Side-chain substitutions in an antibody Fv against a DUF6455 protein

The target is a DUF6455 domain-containing protein from Roseobacteraceae: MKPLGSLKRHFWLAKRMAKTTGVDLEQARADGALSQKDWAGMVARCRSCTAPEACSNWLDKSELSGGAESQPSYCENRARLQSLKPETTTLCGQD

The starting Fv, with its heavy (H:) and light (L:) chains each numbered sequentially, is: VH: QVELVQSGAEVKKPGESLKISCKGSGYTFEMFFIGWVRQAPGKGLEWMGEIFPFLSLTEYSPSFQGQVTISADKSISTAYLQWSSLKASDTAMYYCARLLYGPGGMAYWGQGTLVTVSS VL: DIALTQPASVSGSPGQSITISCTGTSSENVEFHSFSWYQQHPGKAPKLMIYEVSKRPSGVSNRFSGSKSGNTASLTISGLQAEDEADYYCSSDVYSLRITVFGGGTKLTVL

Here is the predicted structure of the unmutated complex.
């Protein structure tokens, strides 16, 4: 009943996910689009993820191929990260 | 240049409180983990725990959970390690270290703070 | 119970290669992630030599290399030099327990 993953593992997974899918979290914070509470929420959602190994493998592949348009369907941060992409019309595709 | 500067050596008696500091510069302080590592005289390194200052989120080694408090004040780029009641067995060198940007180890280390606890 | 076991000491002559092992052991079947190696000279803070099993930070000689097989990481120092004489610590993250563990350390003597 304690699905919380490692803090630094999931912090890094979330940052890698943002970067490889075109979201600059530091710029979003600087622009006022990503509050401290929003960051805490993203980390908490990632720590609750049931597929951290799948996430890590996906990230390895995405980074080798130069990035991806959207996050995997199992990523609980997908909606939030997509909302941070500037004016990008990401098709409502599912992974 | 990334730099971690720790507070000076301390000589204390058992039962006293202590708060030592680690000031980071040359990077965006709150966006990197700071770990604390103990090294008793003549002994090896022991991971005590870590903090992510932006969110004030901590993880502790089970050996140190409840024994120390790790905290940070991001407004002055400083992390802290504190005891409410020191024991003689707390005599050690204490290092802070900044973790890498990304998965990995502790890349940047403070100079250490020697804490001596004796009657 | 969780540990990273290293030999207490190793030695080698200048120019030789030596390998220091670091084996994760646990009464539970946990995975050891992200092995790192630190060098510590007397009176100095540790220095990161290897991270993520085999990656070297900028400024670390390519004489230092890392590898892993199962839960055993290895640090290999080739072309051994006098200044390599130091204590070496491995560390690993155990994500399921949300901790970082250091090995007990290995004293390298260069004869």
């Amino acid at each position: 009943m304690k699905p919380l993953g490692s803090l630094k593992r999931h912090f890094w997974l979330a940052k890698r996910m943002a970067k490889t899918t075109g979201v600059d979290l530091e710029q979003a914070r600087a622009d006022g689009a990503l509050s401290q509470k929003d960051w805490a929420g993203m980390v908490a959602r990632c720590r609750s993820c049931t597929a951290p190994e799948a996430c890590s493998n996906w990230l390895d592949k995405s980074e080798l191929s130069g990035g991806a348009e959207s996050q995997p369907s199992y990523c609980e941060n997908r909606a939030r990260l997509q909302s941070l992409k500037p004016e990008t019309t990401t098709l409502c595709g599912q992974d | 240049q990334v730099e971690l500067v720790q507070s000076g050596a301390e000589v204390k008696k058992p039962g006293e409180s202590l708060k030592i500091s680690c000031k980071g510069s040359g990077y965006t302080f709150e966006m990197f983990f700071i770990g604390w590592v103990r090294q008793a005289p003549g002994k090896g390194l022991e991971w005590m725990g870590e903090i992510f200052p932006f969110l004030s989120l901590t993880e502790y080694s089970p050996s140190f959970q409840g024994q120390v408090t790790i905290s940070a004040d991001k407004s002055i780029s400083t992390a802290y390690l504190q005891w409410s009641s020191l024991k003689a067995s707390d005599t050690a060198m204490y290092y802070c270290a900044r973790l890498l940007y990304g998965p990995g180890g502790m890349a940047y280390w403070g100079q250490g703070t020697l804490v001596t606890v004796s009657s | 119970d969780i540990a990273l076991t290293q030999p207490a000491s190793v030695s080698g002559s200048p120019g030789q290669s030596i390998t220091i092992s670091c084996t994760g052991t646990s009464s539970e079947n946990v995975e050891f992630h992200s092995f790192s190696w630190y060098q510590q000279h007397p009176g100095k803070a540790p220095k990161l030599m290897i991270y993520e099993v085999s990656k070297r930070p900028s400024g670390v000689s390519n004489r230092f290399s890392g590898s892993k097989s199962g839960n055993t990481a290895s640090l290999t120092i080739s072309g051994l030099q006098a200044e390599d004489e130091a204590d070496y610590y491995c560390s690993s993250d155990v994500y399921s327990l949300r901790i970082t563990v250091f090995g007990g350390g290995t004293k390298l003597t260069v004869l």

All structures and binding outcomes here come from computational predictions, not measurements.

Trial 1 makes H:E59Y in CDR-H2, which, according to the structural model, greatly decreases binding. H:Glu59 forms a salt bridge with target Arg47, lies against target Leu7 and hydrogen-bonds to its backbone. The variant has no reliable placement, perhaps because neutral tyrosine cannot replace that carboxylate. The starting design remains the incumbent, the best so far.

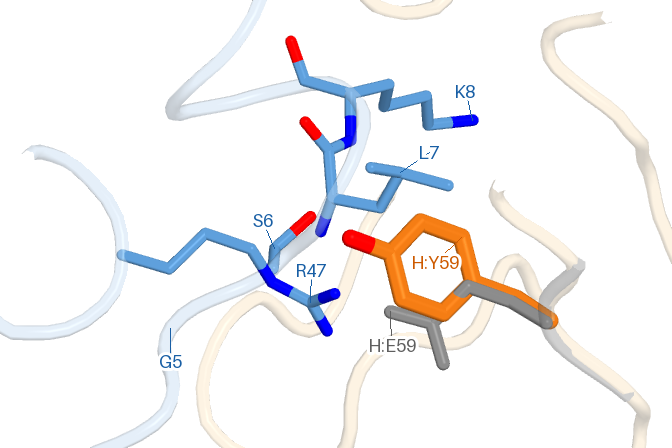
H:E59Y is overlaid on the earlier pose, with the old side chain gray, the new one orange and target residues, including Leu7 and Arg47, blue. In every panel, a dashed line is a polar contact in that particular model; the text goes by what most predictions agree on, which may be fewer bonds.

Trial 2 combines H:F52W/H:L55M/H:P103N/L:H33F, and the modeled complex suggests much looser binding. In the incumbent, H:Phe52 meets target Phe11, H:Leu55 meets target Trp39, Ala40 and Val43, and H:Pro103 meets target Trp12, while L:His33 only grazes the target. The variant cannot be docked with confidence, and no single substitution can be blamed.

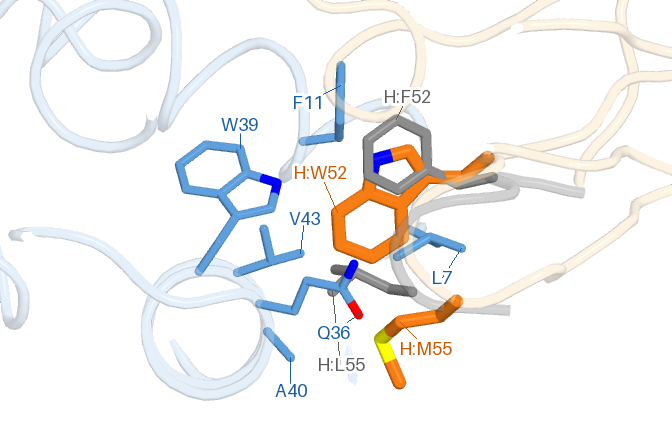
H:F52W/H:L55M is shown with target Phe11, Trp39 and Val43.

Trial 3 makes H:M31K in CDR-H1, and the variant seems, in prediction, to bind more strongly. Methionine touched target Trp39, whereas lysine lies against target Glu26, whose negative charge plausibly suits it. Elsewhere, H:Phe33, H:Leu55 and H:Leu57 gain packing with target Trp12, Phe11 and Val43, respectively. This variant becomes the incumbent.

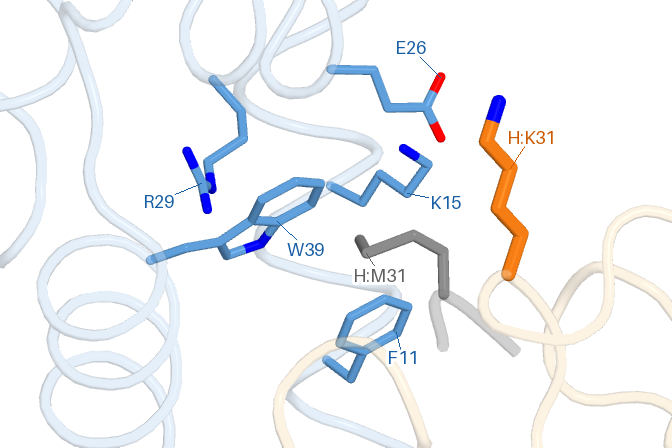
H:M31K is shown with target Glu26, Arg29 and Trp39.

In trial 4, carrying H:G102A in CDR-H3, the modeled complex appears far less stable than the incumbent. Both residues merely brush target Trp12, but the packing just gained by H:Phe33, H:Leu55 and H:Leu57 disappears. Glycine allows backbone shapes that other residues resist, so even a methyl group may alter how the loop seats the antibody.

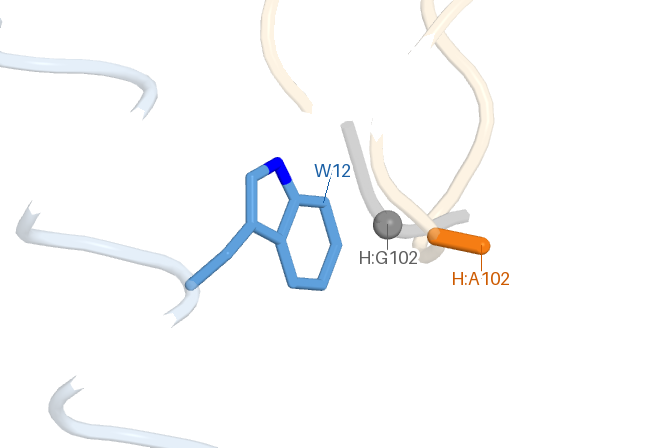
H:G102A is shown with target Trp12.

In trial 5, following H:L55R in CDR-H2, predicted binding is severely impaired. Leucine rests against target Phe11, Gln36 and Trp39, and with arginine no dependable arrangement emerges. A charged group is probably costly to bury in this largely aromatic patch.

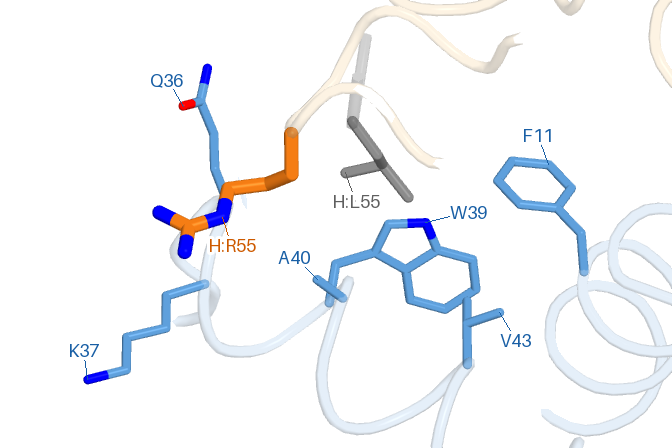
H:L55R is shown with target Phe11, Gln36 and Trp39.

In trial 6, once H:K31H/H:F33L/H:L99Y/L:Y95Q is made, the computed interaction is badly undermined. The incumbent sets H:Lys31 against target Glu26, H:Phe33 against target Leu7, Lys8, Phe11 and Trp12, H:Leu99 against target Lys8, and L:Tyr95 against target Ser6 and Arg9. The variant's placement is too uncertain to show which change matters.

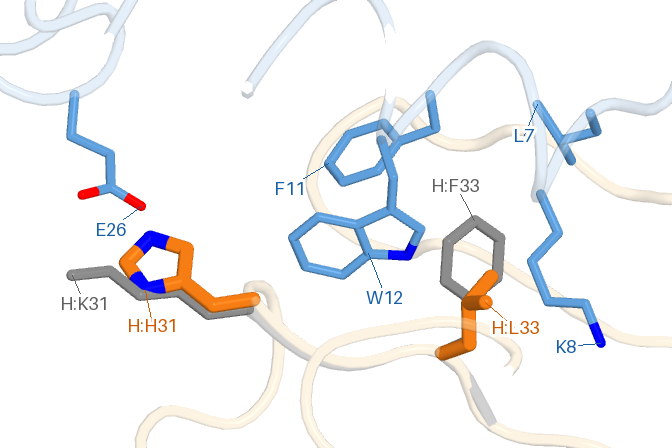
H:K31H/H:F33L is overlaid on the earlier pose with target Phe11, Trp12 and Glu26.

Trial 7 makes H:F54L in CDR-H2, which, according to the model, increases binding. Leucine keeps phenylalanine's packing with target Arg29 and Trp39, but a backbone hydrogen bond to target Gln36 goes. Target Lys8 also loses its salt bridge with H:Glu50 and its hydrogen bond with L:Thr100, so the contacts do not explain the gain. The substitution joins H:M31K in the incumbent.

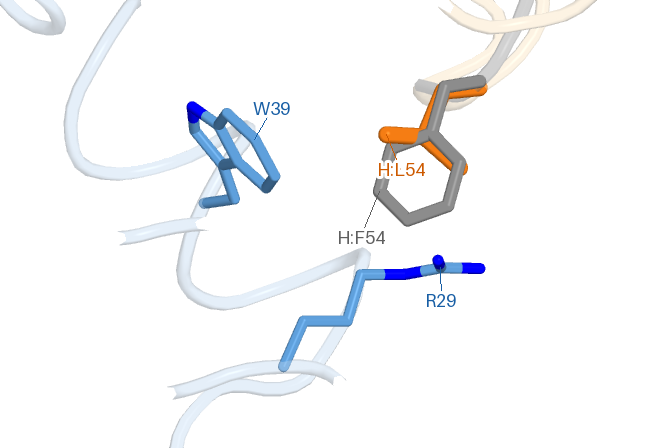
H:F54L is shown with target Arg29 and Trp39.

Trial 8 makes H:L57T in CDR-H2, and the modeled complex suggests much looser binding. Leucine covers a hydrophobic patch formed by target Leu7, Ala40 and Val43. Shorter, more polar threonine probably cannot do the same, and the variant finds no convincing binding position.

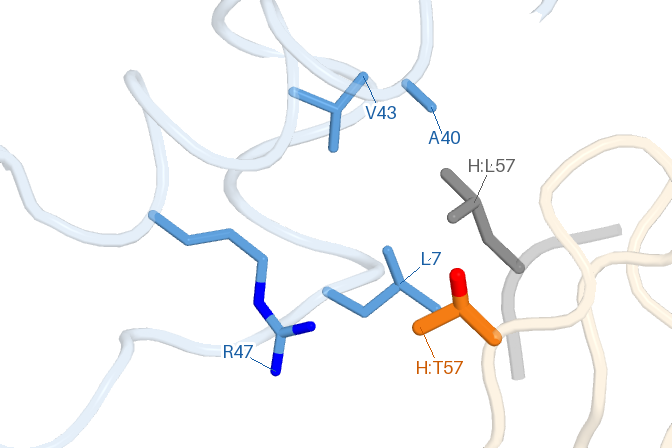
H:L57T is shown with target Leu7, Ala40 and Val43.

Trial 9 makes H:E59M, and the variant is predicted to bind far less strongly than the incumbent. Methionine has roughly glutamate's reach but no charge to pair with target Arg47, and it is a poor acceptor for the backbone of target Leu7. No trustworthy complex results, suggesting that size alone is insufficient.

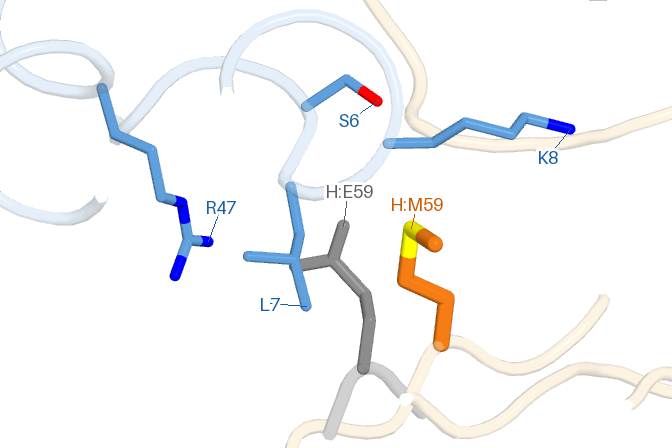
H:E59M is shown with target Leu7 and Arg47.

In trial 10, carrying H:G102W, the modeled complex appears much less stable. In the current incumbent, the glycine backbone hydrogen-bonds to target Trp12. Tryptophan trades this for packing with target Trp12 and Arg16, and the polar links to target Lys8 return. However, H:Lys31, H:Phe33 and H:Leu55 lose packing with target Glu26, Lys8 and Phe11, respectively, so the added side chain may shift the wider interface.

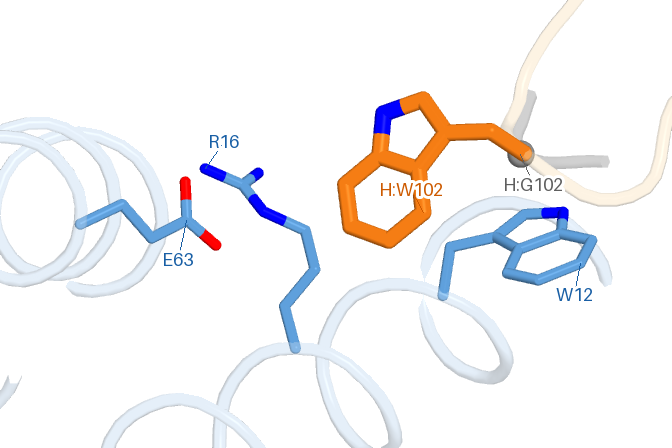
H:G102W is shown with target Trp12, Arg16 and Glu63.

In trial 11, following H:K31N/H:L54D/H:L55H/H:S56T, the complex shows sharply impaired binding in prediction. H:Asp54 gains a salt bridge with target Arg29 but gives up packing on target Trp39. H:Asn31 loses lysine's salt bridge with target Glu26, H:His55 no longer reaches target Phe11, and H:Thr56 makes no lasting contact. H:Leu57 also leaves target Ala40 and Val43. Lost packing may outweigh the polar gains, though the substitutions cannot be judged separately.

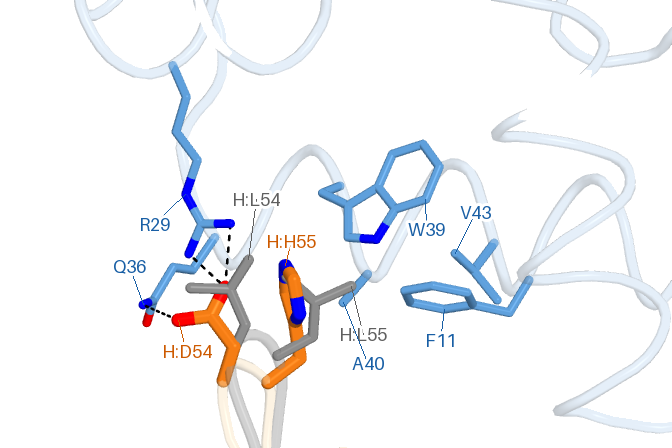
H:L54D/H:L55H is shown with target Phe11, Arg29, Gln36 and Trp39.

In trial 12, once H:E59K is made, the computed interaction is greatly weakened. The model cannot settle on a bound arrangement. Reversing the charge would turn glutamate's attraction to target Arg47 into repulsion, though losing the carboxylate may be damaging enough.

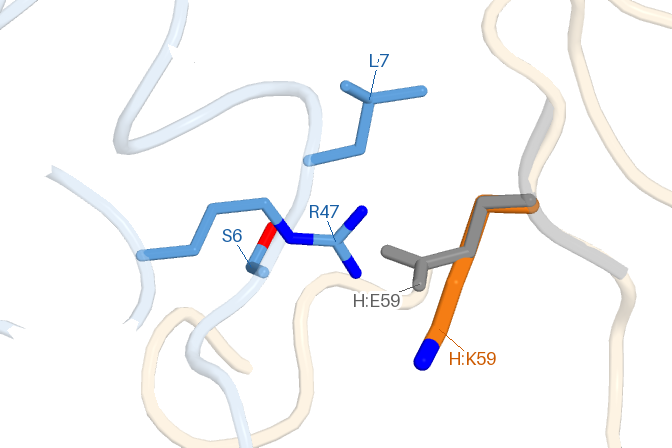
H:E59K is overlaid on the earlier pose with target Ser6, Leu7 and Arg47.

Trial 13 makes H:G102V, which, according to the model, decreases binding steeply. Valine only skims target Trp12, without glycine's backbone hydrogen bond. Although the polar links to target Lys8 return, H:Leu54, H:Leu55 and H:Leu57 lose packing with target Trp39, Phe11 and Ala40, respectively. Again, a side chain here seems to unsettle CDR-H2.

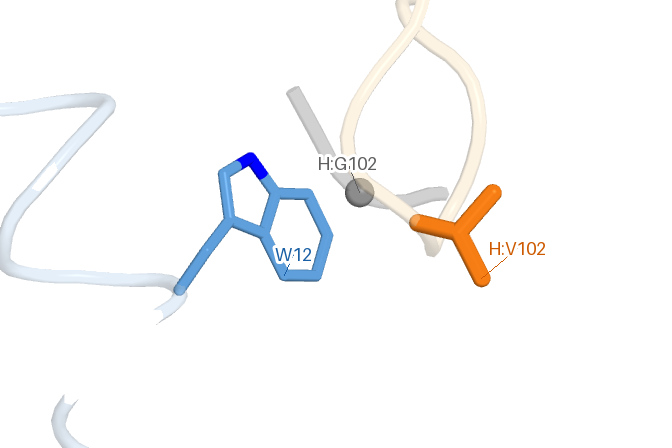
H:G102V is shown with target Trp12.

Trial 14 makes H:E59W, and the modeled complex suggests far looser binding. No reliable geometry is found. Despite its large surface, tryptophan presumably cannot reproduce glutamate's polar bonds to target Arg47 and the backbone of target Leu7.

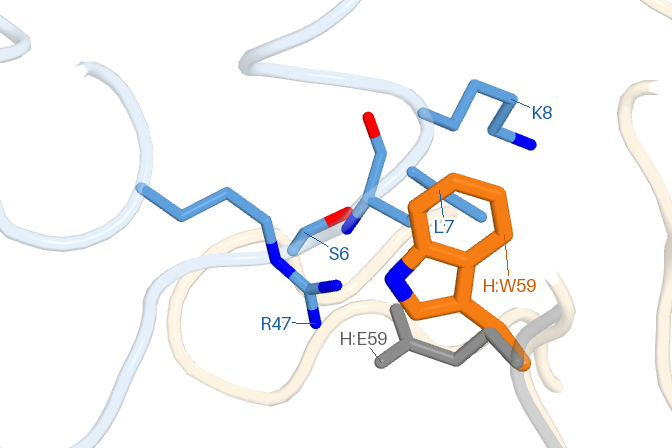
H:E59W is overlaid on the earlier pose with target Leu7 and Arg47.

Trial 15 combines H:F52I/H:L54I/H:Y101E/H:P103W, and the variant seems, in prediction, to bind more strongly. In CDR-H2, H:Ile52 keeps target Phe11 and adds Leu7, while H:Ile54 keeps target Arg29 and Trp39 and adds Phe11. In CDR-H3, H:Glu101 still touches target Trp12 but lacks tyrosine's hydrogen bond to target Lys15. H:Trp103 lies against target Lys8 and Arg9, whereas proline only grazed target Trp12. H:Glu50 and L:Thr100 regain their bonds to target Lys8, though H:Gly102 loses its hydrogen bond. Broader packing may explain the gain, but the credit belongs to the whole set, which enters the incumbent.

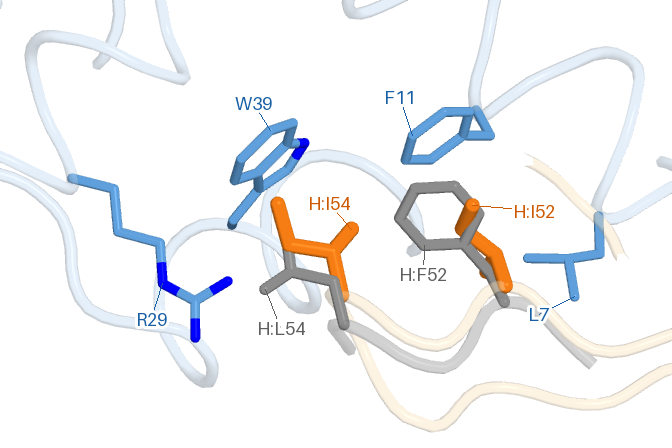
H:F52I/H:L54I is shown with target Leu7, Phe11, Arg29 and Trp39.

In trial 16, carrying H:I54L/H:E101Y/H:W103H/L:Y95E, the modeled complex appears about as stable as the incumbent. H:Leu54 lacks isoleucine's contact with target Arg29, and H:His103 makes only glancing contact. In return, H:Tyr101 hydrogen-bonds to target Lys15, and L:Glu95 in CDR-L3 hydrogen-bonds to target Ser6. Gains and losses may cancel, and the incumbent stays.

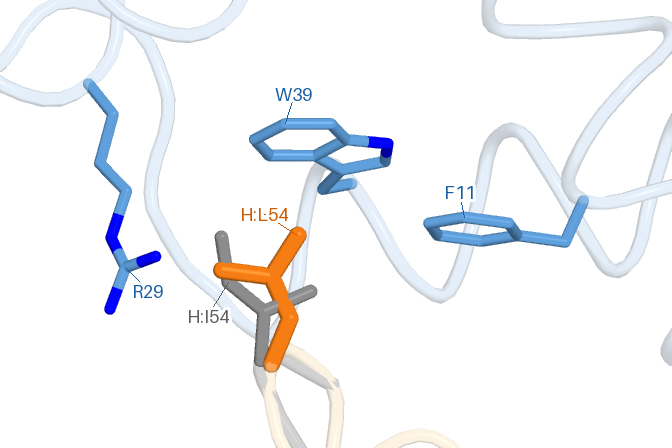
H:I54L is shown with target Phe11, Arg29 and Trp39.

The best design overall is that of trial 15, which differs from the start by H:M31K/H:F52I/H:F54I/H:Y101E/H:P103W and is predicted to bind far better: VH: QVELVQSGAEVKKPGESLKISCKGSGYTFEKFFIGWVRQAPGKGLEWMGEIIPILSLTEYSPSFQGQVTISADKSISTAYLQWSSLKASDTAMYYCARLLEGWGGMAYWGQGTLVTVSS VL: DIALTQPASVSGSPGQSITISCTGTSSENVEFHSFSWYQQHPGKAPKLMIYEVSKRPSGVSNRFSGSKSGNTASLTISGLQAEDEADYYCSSDVYSLRITVFGGGTKLTVL

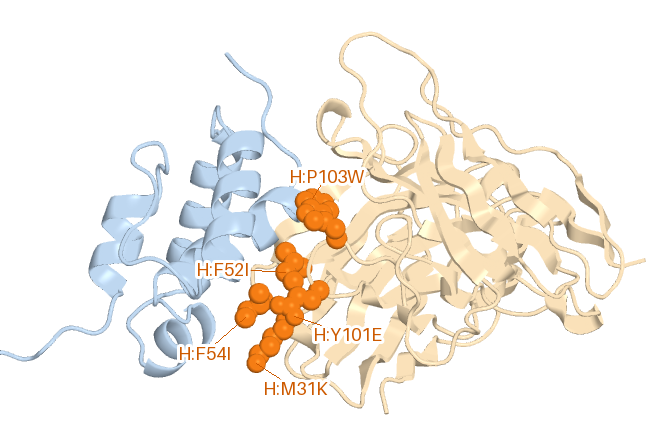
The whole final complex has the target pale blue, the binder pale orange and the side chains that differ from the start as orange spheres.

Against this target, the predictions favor a hydrophobic center bordered by matched charges. Isoleucines at H:52 and H:54, leucines at H:55 and H:57, and H:Phe33 cover target Leu7, Phe11, Trp12, Trp39 and Ala40. At the border, they favor glutamate at H:59 for target Arg47 and the Leu7 backbone, and lysine at H:31 for target Glu26. In the best model, H:Glu50, L:Asp93 and L:Thr100 also hold target Lys8, although none is varied.

Positions H:101, H:103 and L:95 appear more accommodating, but that evidence comes only from combined substitutions. The predictions favor keeping glycine at H:102, even when a larger residue adds local contacts. They argue against replacing the acid at H:59 with a neutral or basic residue, placing a positive charge at H:55, or putting a short polar side chain at H:57.